# Substitutions in a minibinder against a DUF6795 protein

The target is a DUF6795 domain-containing protein from Rheinheimera, possibly represented here by a single domain. Its site spans several strands and loops, which face the first helix and the third and fourth strands of a 66-residue binder.

Target sequence: MLGWLKSYDVHLSPEIKGKIMLNGKPLAGVTIYRSMDYHHEYVDSTISLDDGAFNLPMKNIKSRLPGNKLDQSTLRLVISTEYLGKEYLIWYSTTPSIEPHQSYIEKLAEVNCDLTSPELIHEFINYEYPNFPHSVHSICRWQ

Starting binder: QVIYFNDDLIEFLQQLNYDLERQQAPDGKYEFDAVDKNGDRYTVYAYVNDDRGRFWIRYAVTKLDQ

A model of the two together, with the target as the first chain:
């Protein structure tokens, strides 16, 4: 059996495209942090532009760990920002899947966040496993 | 107490993740006995952590002898 010797693509995060606002006005110059945890933590960041826009690239890694079907781990994706000493949660999700979730791709392609909005638990369709909807914590809104 | 699943371990873990989250399982280590469609036996551990009010669950799966 050579499964544990194979190198797999692990999809840590889709591309993130969003806007940060404060009470309806673009919030420029804030740092957007992304933490991707799969056995090890991977971290990057970006800075919001004058119109509040921010972007983080898609992130995949190569790993042999998925080849051990008897030792599975979850992927945690956290996107946040800090403003005036307070942390705001843009996205918090976990999944036992290493393959992309189509809902994550769609929702993270347009992330609209106002720092005045309360954090909610969002339930998104899980296209790959429809009986088990995704739960995502976020101050952001999708309508 | 034995859980039966087909041969899709990822689907089983998706189900377990959903169930534990919806039940708001307390932090801790949970143990499940499972049997796939071929009769192979597994112990599945779920490690539930509270991460500032959000669930973070890690899994370990051990195939049993016999």
């Amino acid at each position: 059996m050579l499964g544990w010797l194979k190198s797999y693509d692990v999809h840590l995060s889709p591309e993130i495209k969003g806007k940060i606002m404060l009470n309806g006005k673009p919030l420029a110059g804030v740092t957007i942090y992304r933490s991707m945890d799969y056995h090890h933590e991977y971290v990057d960041s970006t800075i919001s532009l004058d119109d509040g826009a921010f972007n983080l690239p898609m992130k995949n890694i190569k790993s042999r760990l998925p080849g051990n079907k008897l030792d599975q781990s979850t992927l945690r994706l956290v996107i946040s920002t800090e403003y005036l000493g307070k942390e705001y949660l843009i996205w918090y999700s976990t999944t036992p899947s290493i393959e992309p979730h189509q809902s994550y791709i769609e929702k993270l392609a347009e992330v609209n966040c106002d720092l005045t909005s309360p954090e909610l638990i969002h339930e998104f369709i899980n296209y790959e496993y429809p009986n088990f909807p995704h739960s995502v914590h976020s101050i952001c809104r999708w309508q | 107490q034995v859980i039966y699943f087909n041969d899709d371990l990822i689907e089983f873990l998706q189900q377990l993740n959903y169930d534990l989250e919806r039940q708001q399982a307390p932090d801790g280590k949970y143990e499940f006995d499972a049997v796939d469609k071929n009769g192979d036996r597994y112990t599945v551990y779920a490690y539930v952590n509270d991460d500032r009010g959000r669930f973070w669950i890690r899994y370990a799966v051990t195939k049993l002898d016999q």

All structures and outcomes here come from computational prediction, not measurement. Each variant is built on the running best, initially the starting binder, and compared with it.

## E11D+L13A

Placing E11D+L13A in the starting binder shifts predicted binding unfavorably. Both substitutions shorten helix side chains. A13 still meets target P96, but D11 only grazes target Y129, against which E11 packs. Binder Q14 and E21 also lose hydrogen bonds, which new contacts at the binder's N-terminus apparently cannot offset.

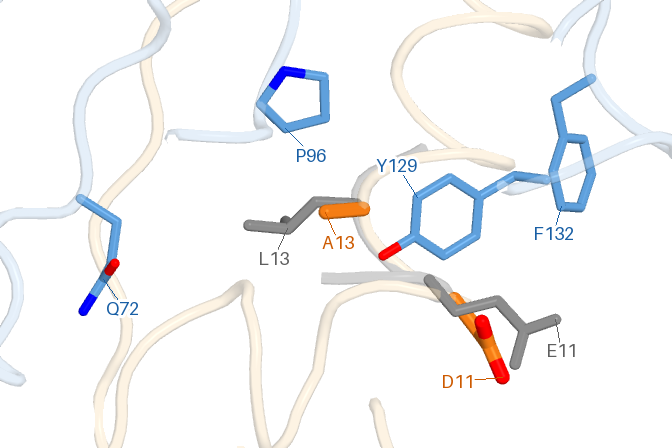
L13A and E11D near target P96, Y129 and F132, with old side chains gray, new ones orange and target residues blue. Only one of the repeated predictions is pictured each time, with dashes for its possible hydrogen bonds; the text goes by what most predictions agree on, which may be fewer bonds.

## Y18L+R54K

Variant Y18L+R54K is predicted to bind far more loosely than the running best. In the helix, Y18 packs against target F132 and P133. In strand 4, R54 lies against target L89, Y92 and H137 and forms a salt bridge with E119. The substitutions remove an aromatic ring and a flat guanidinium group, but no reliable complex emerges to show which loss matters.

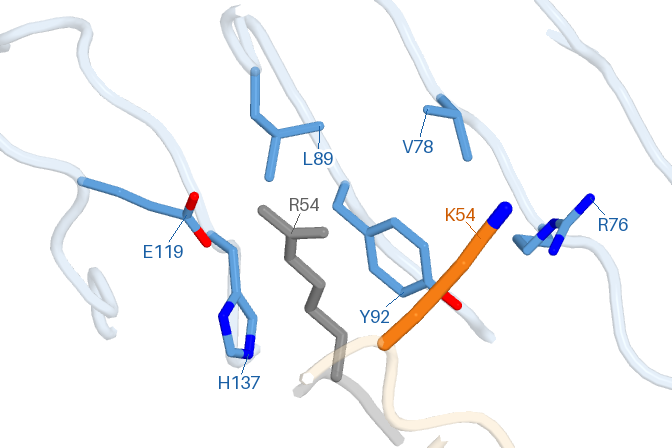
R54K laid onto the earlier pose, near target L89, Y92, E119 and H137.

## Y18F+W56Y

The Y18F+W56Y variant is dropped, with much worse predicted binding. Position 18 loses only a hydroxyl, while position 56 loses the broad indole that rests on target D37, R76 and T94. A smaller ring may cover that surface poorly, although the variant's placement is too uncertain to tell.

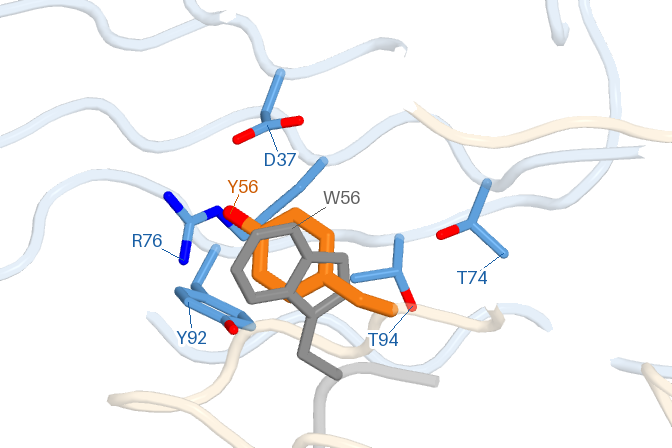
W56Y laid onto the earlier pose, near target D37, R76 and T94.

## Q14F+I57P

If the binder acquires Q14F+I57P, the predicted complex is more stable, and this becomes the running best. F14 gives up glutamine's hydrogen bonds to target T95 and N126, but adds H101 and H134 to existing contacts with P96, Y129 and F132. A phenyl ring plausibly suits this ring-lined pocket. P57 keeps the backbone hydrogen bond to target T74 and adds packing on T94, so either substitution may contribute.

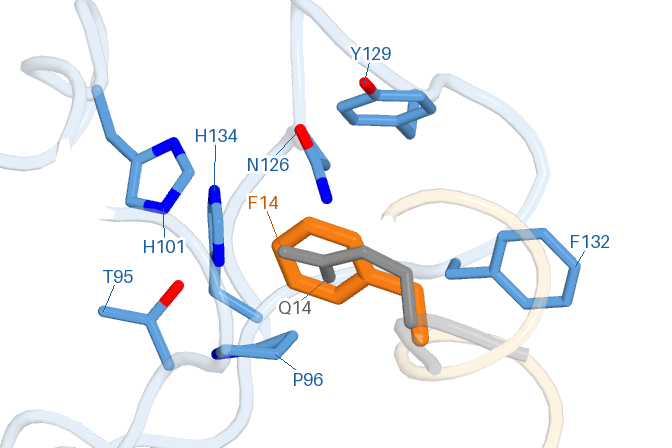
Q14F among target P96, H101, Y129, F132 and H134.

## L9Q+R58Q

Introducing L9Q+R58Q moves predicted binding in an unfavorable direction. In strand 4, Q58 gains a hydrogen bond to target T74, which R58 only brushes. In the helix, however, Q9 loses leucine's packing against target Q72, and binder F14 loses contact with target H134. The lost packing may outweigh the new bond.

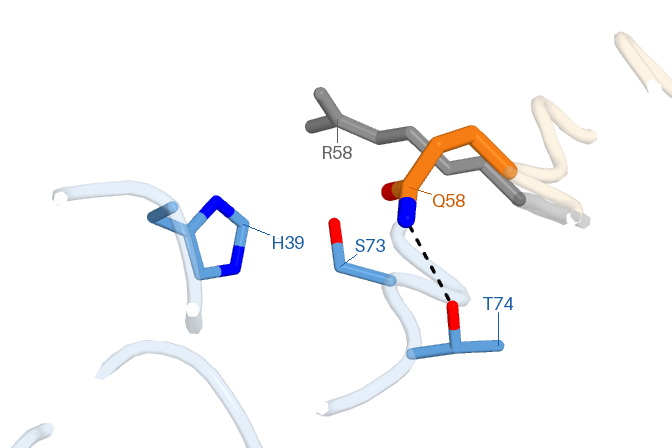
R58Q beside target H39, S73 and T74.

## D51I+R54H

Variant D51I+R54H is predicted to bind more loosely than the running best. Nonpolar I51 in strand 3 cannot reproduce aspartate's salt bridge to target R76 or its hydrogen bond to Y92. H54 packs against target L89, Y92 and H137, but meets E119 through a hydrogen bond instead of a salt bridge. Losing either ion pair could be costly.

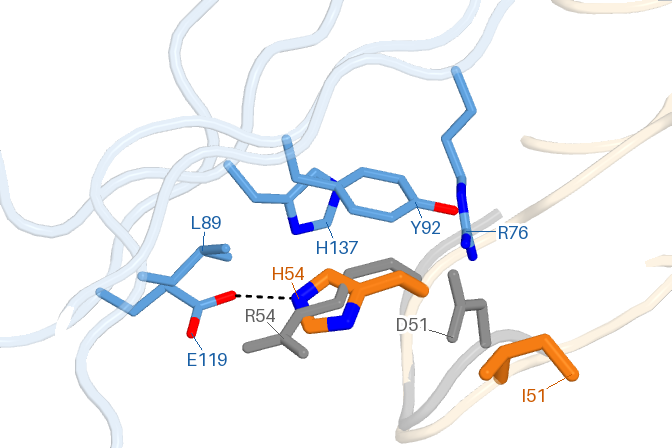
D51I and R54H near target R76, Y92, E119 and H137.

## T62E+D65P

The T62E+D65P variant is kept as the running best, with better predicted binding. Neither original residue touches the target steadily. E62, in strand 4, only approaches target K69, and P65, in the terminal loop, makes no steady contact. Charge complementarity or loop stiffening might help, but the direct contacts do not explain the gain.

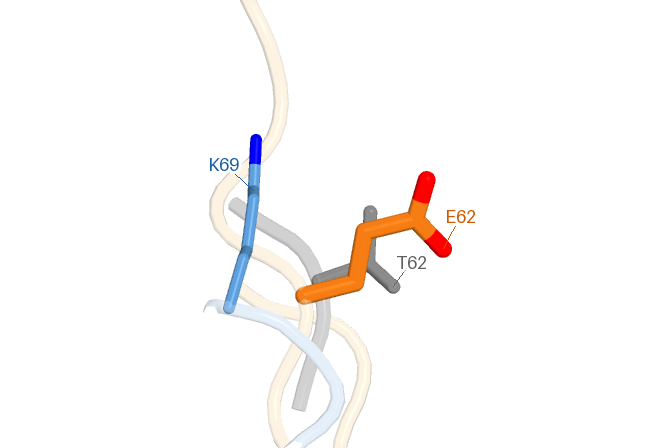
T62E beside target K69.

## D8L+R54Q

With D8L+R54Q, the complex is expected to be much less stable. L8 loses the hydrogen bond and packing that the loop residue D8 makes with target Y129. Shorter, neutral Q54 retains only target Y92 among arginine's partners. Two separate parts of the interface thus lose contacts together.

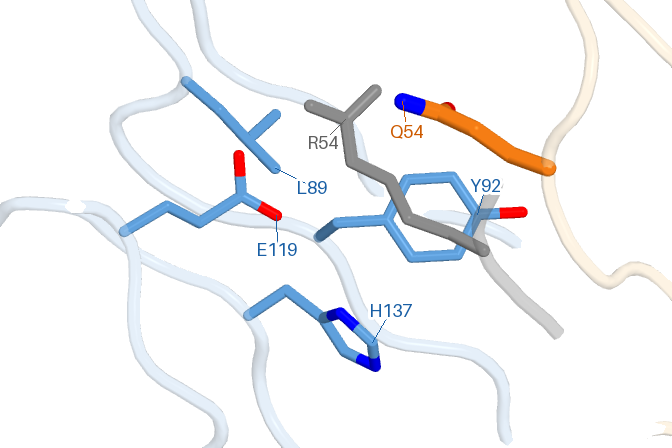
R54Q near target L89, Y92, E119 and H137.

## F55L+K63R

Adding F55L+K63R to the running best weakens predicted binding. In strand 4, L55 loses the backbone hydrogen bond that F55 makes to target Y92, while neither residue at position 63 makes steady contact. Binder R52 also sits close to the like-charged target R76. The phenyl ring may help indirectly by positioning its strand.

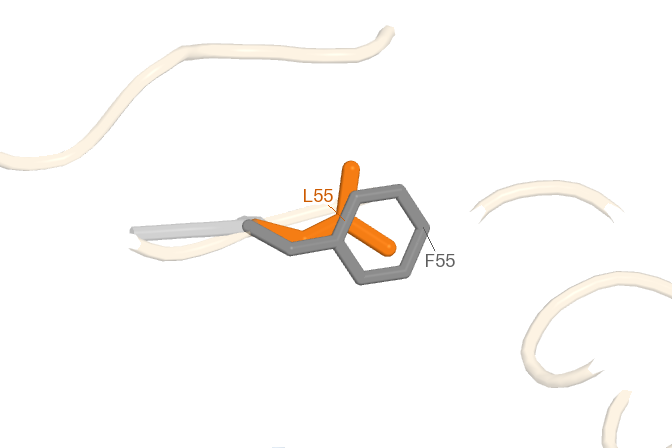
F55L, with no target residue close enough to be drawn.

## R54Y+A60R

Variant R54Y+A60R is modelled as a looser binder than the running best. Y54 preserves packing on target L89, Y92 and H137 and hydrogen-bonds to E119, but cannot supply a positive charge. Farther along the strand, R60 gains packing on target L70. As with histidine, a ring at position 54 seems only a partial replacement for arginine.

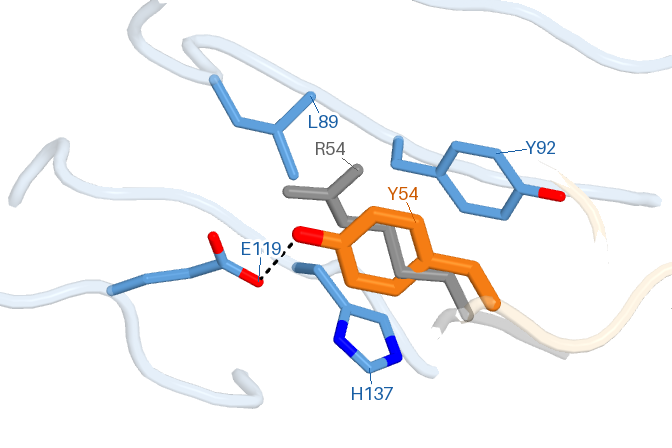
R54Y among target L89, Y92, E119 and H137.

## R54A+R58Q

The R54A+R58Q variant is set aside, with far poorer predicted binding. A54 touches only target Y92, giving up L89, H137 and the E119 salt bridge. Q58 forms hydrogen bonds to target S73 and T74, yet these apparently cannot compensate.

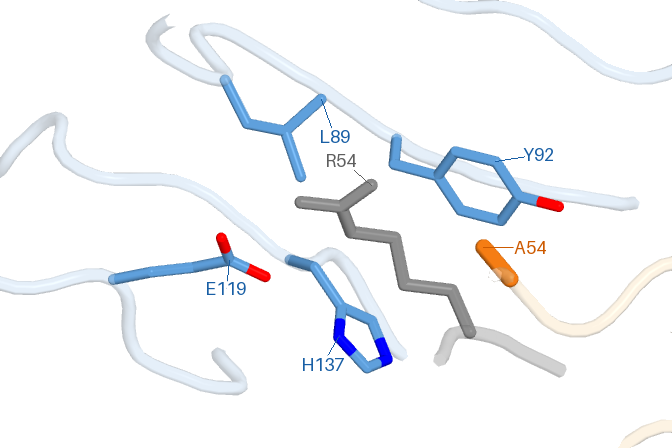
R54A near target L89, Y92, E119 and H137.

## E11M+Q15W

Assuming the binder acquires E11M+Q15W, the modelled complex is far less stable. Both original helix residues pack against target F132, and E11 also meets Y129. Tryptophan may crowd this surface, or the glutamate may be missed. No dependable binding arrangement is found to distinguish these possibilities.

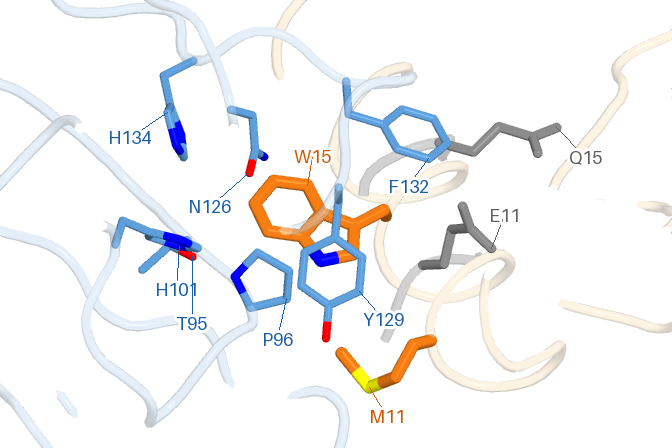
E11M and Q15W near target Y129, F132 and H134.

## R54A+E62K

Placed in the running best, R54A+E62K shifts predicted binding sharply for the worse. A54 again retains only target Y92, and binder R52 loses its salt bridge to target E87. K62 reverses a charge near target K69 and makes no steady contact. Two large losses with different partner substitutions point toward alanine at position 54 as a cause.

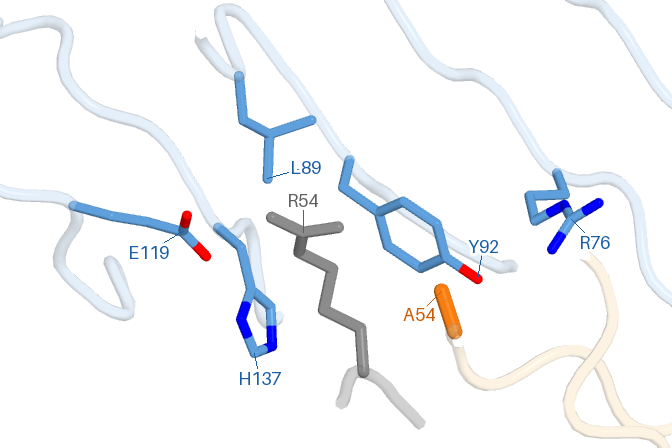
R54A near target R76, L89, Y92, E119 and H137.

## E21T+V61F

Variant E21T+V61F is expected to bind much more loosely. In the helix, T21 loses glutamate's hydrogen bond to target S135, probably because it is too short. F61 gains packing and a backbone hydrogen bond with target L70, but farther back along that strand, binder F55 and P57 lose contacts with target Y92 and T94, respectively.

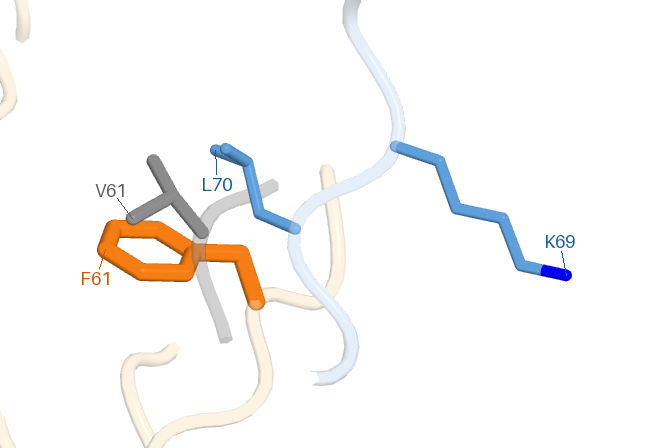
V61F beside target K69 and L70.

## E11F+Y59Q

The E11F+Y59Q variant is discarded, as its predicted binding is far worse. F11 packs against the same target residues as glutamate, Y129 and F132, while binder D8 and F14 each lose a contact. In strand 4, Q59 trades tyrosine's packing on target P96 for a hydrogen bond to T74. Uncovering that proline may contribute to the loss.

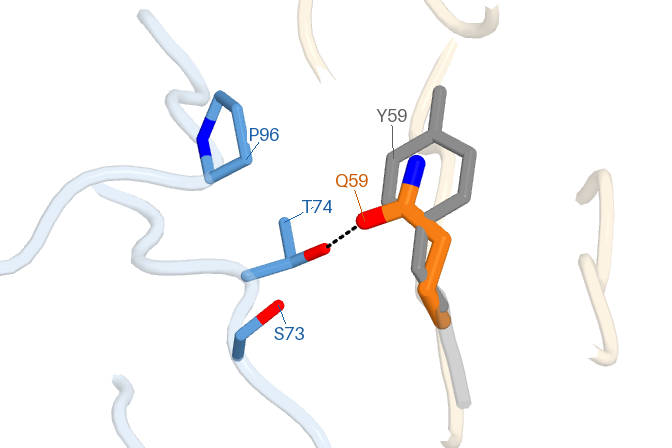
Y59Q near target S73, T74 and P96.

## F14S+P57N

Should the binder acquire F14S+P57N, the predicted complex is much less stable. Serine is too small to fill the target pocket around P96, Y129 and F132, and asparagine replaces the proline resting on target T94. Lost packing is a reasonable inference, though the variant cannot be placed with confidence.

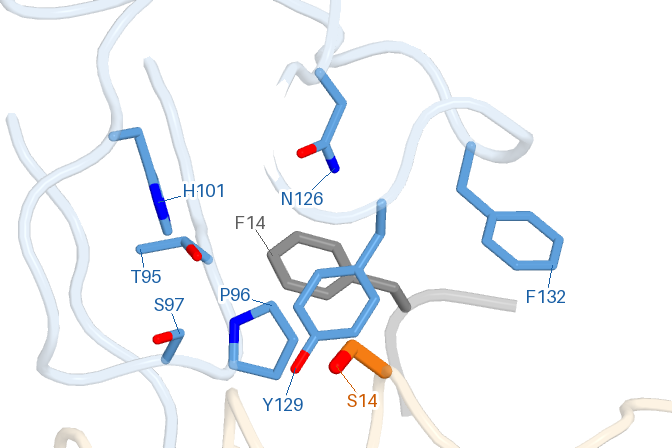
F14S laid onto the earlier pose, near target P96, H101, Y129 and F132.

## R54K+Y59P

Introducing R54K+Y59P shifts predicted binding very unfavorably, leaving no trustworthy model of the complex. Proline removes the aromatic ring that meets target P96 and may distort strand 4. Both variants carrying R54K fare badly, suggesting that charge alone is insufficient at position 54, although neither isolates that substitution.

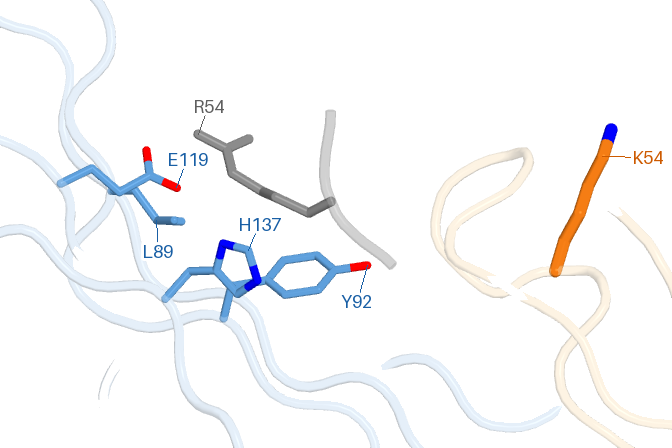
R54K laid onto the earlier pose, near target L89, Y92, E119 and H137.

## Q15M+N17H

Variant Q15M+N17H is predicted to bind more tightly and becomes the running best. M15 maintains packing on target F132 with a less polar side chain. Where N17 only skims target T94, H17 hydrogen-bonds to its side chain and backbone and packs against T94 and P96. The imidazole appears to suit this partly polar surface, though the two substitutions' contributions cannot be separated.

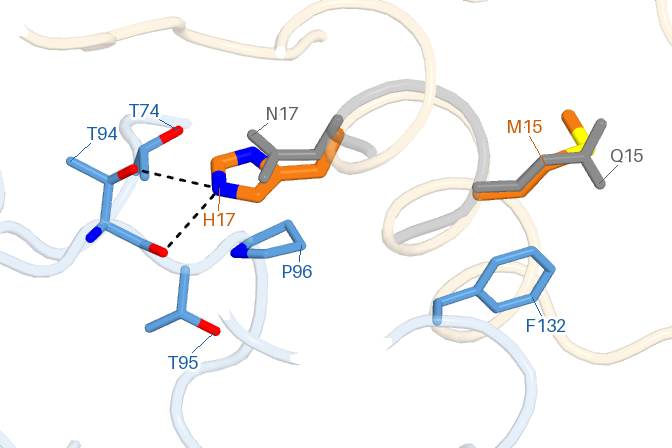
Q15M and N17H near target T94, P96 and F132.

## What the predictions favor

The best design carries Q14F+Q15M+N17H+I57P+T62E+D65P. It is predicted to bind far better than the starting binder, and its interface is modelled with confidence.

Final binder: QVIYFNDDLIEFLFMLHYDLERQQAPDGKYEFDAVDKNGDRYTVYAYVNDDRGRFWPRYAVEKLPQ

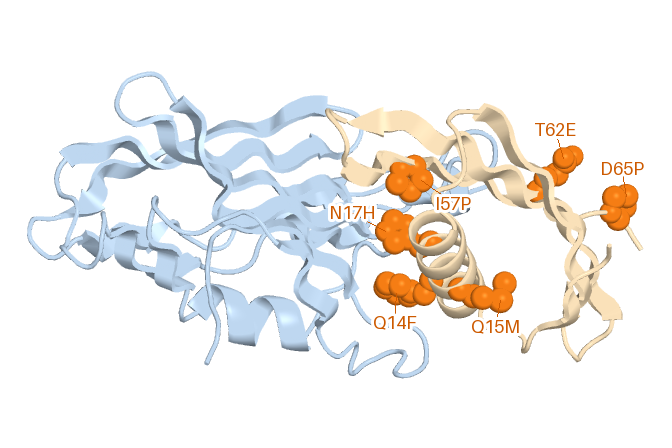
The final complex, with the target pale blue, the binder pale orange and side chains that differ from the start as orange spheres.

On the binder's helix, the predictions favor ring-rich packing: F14 in the pocket around target P96, Y129 and F132, Y18 against F132 and P133, and H17 hydrogen-bonded to T94. Flexible M15 also rests on target F132. Around this core, binder D8, E11, E21 and R22 meet target Y129, F132, S135 and E123, respectively.

On the strands, they favor arginine at position 54, which combines broad packing with a salt bridge to target E119. Binder D51 and R52 complement the charges of target R76 and E87. The large aromatic residues W56 and Y59 provide packing, while the backbones of F55, P57 and Y59 hydrogen-bond to the target.

Since all substitutions come in pairs, individual preferences remain inferences. The predictions disfavor replacing R54, especially with alanine, glutamine or lysine, shrinking the aromatic residues, and trading established packing or salt bridges for new contacts at the edge of the site.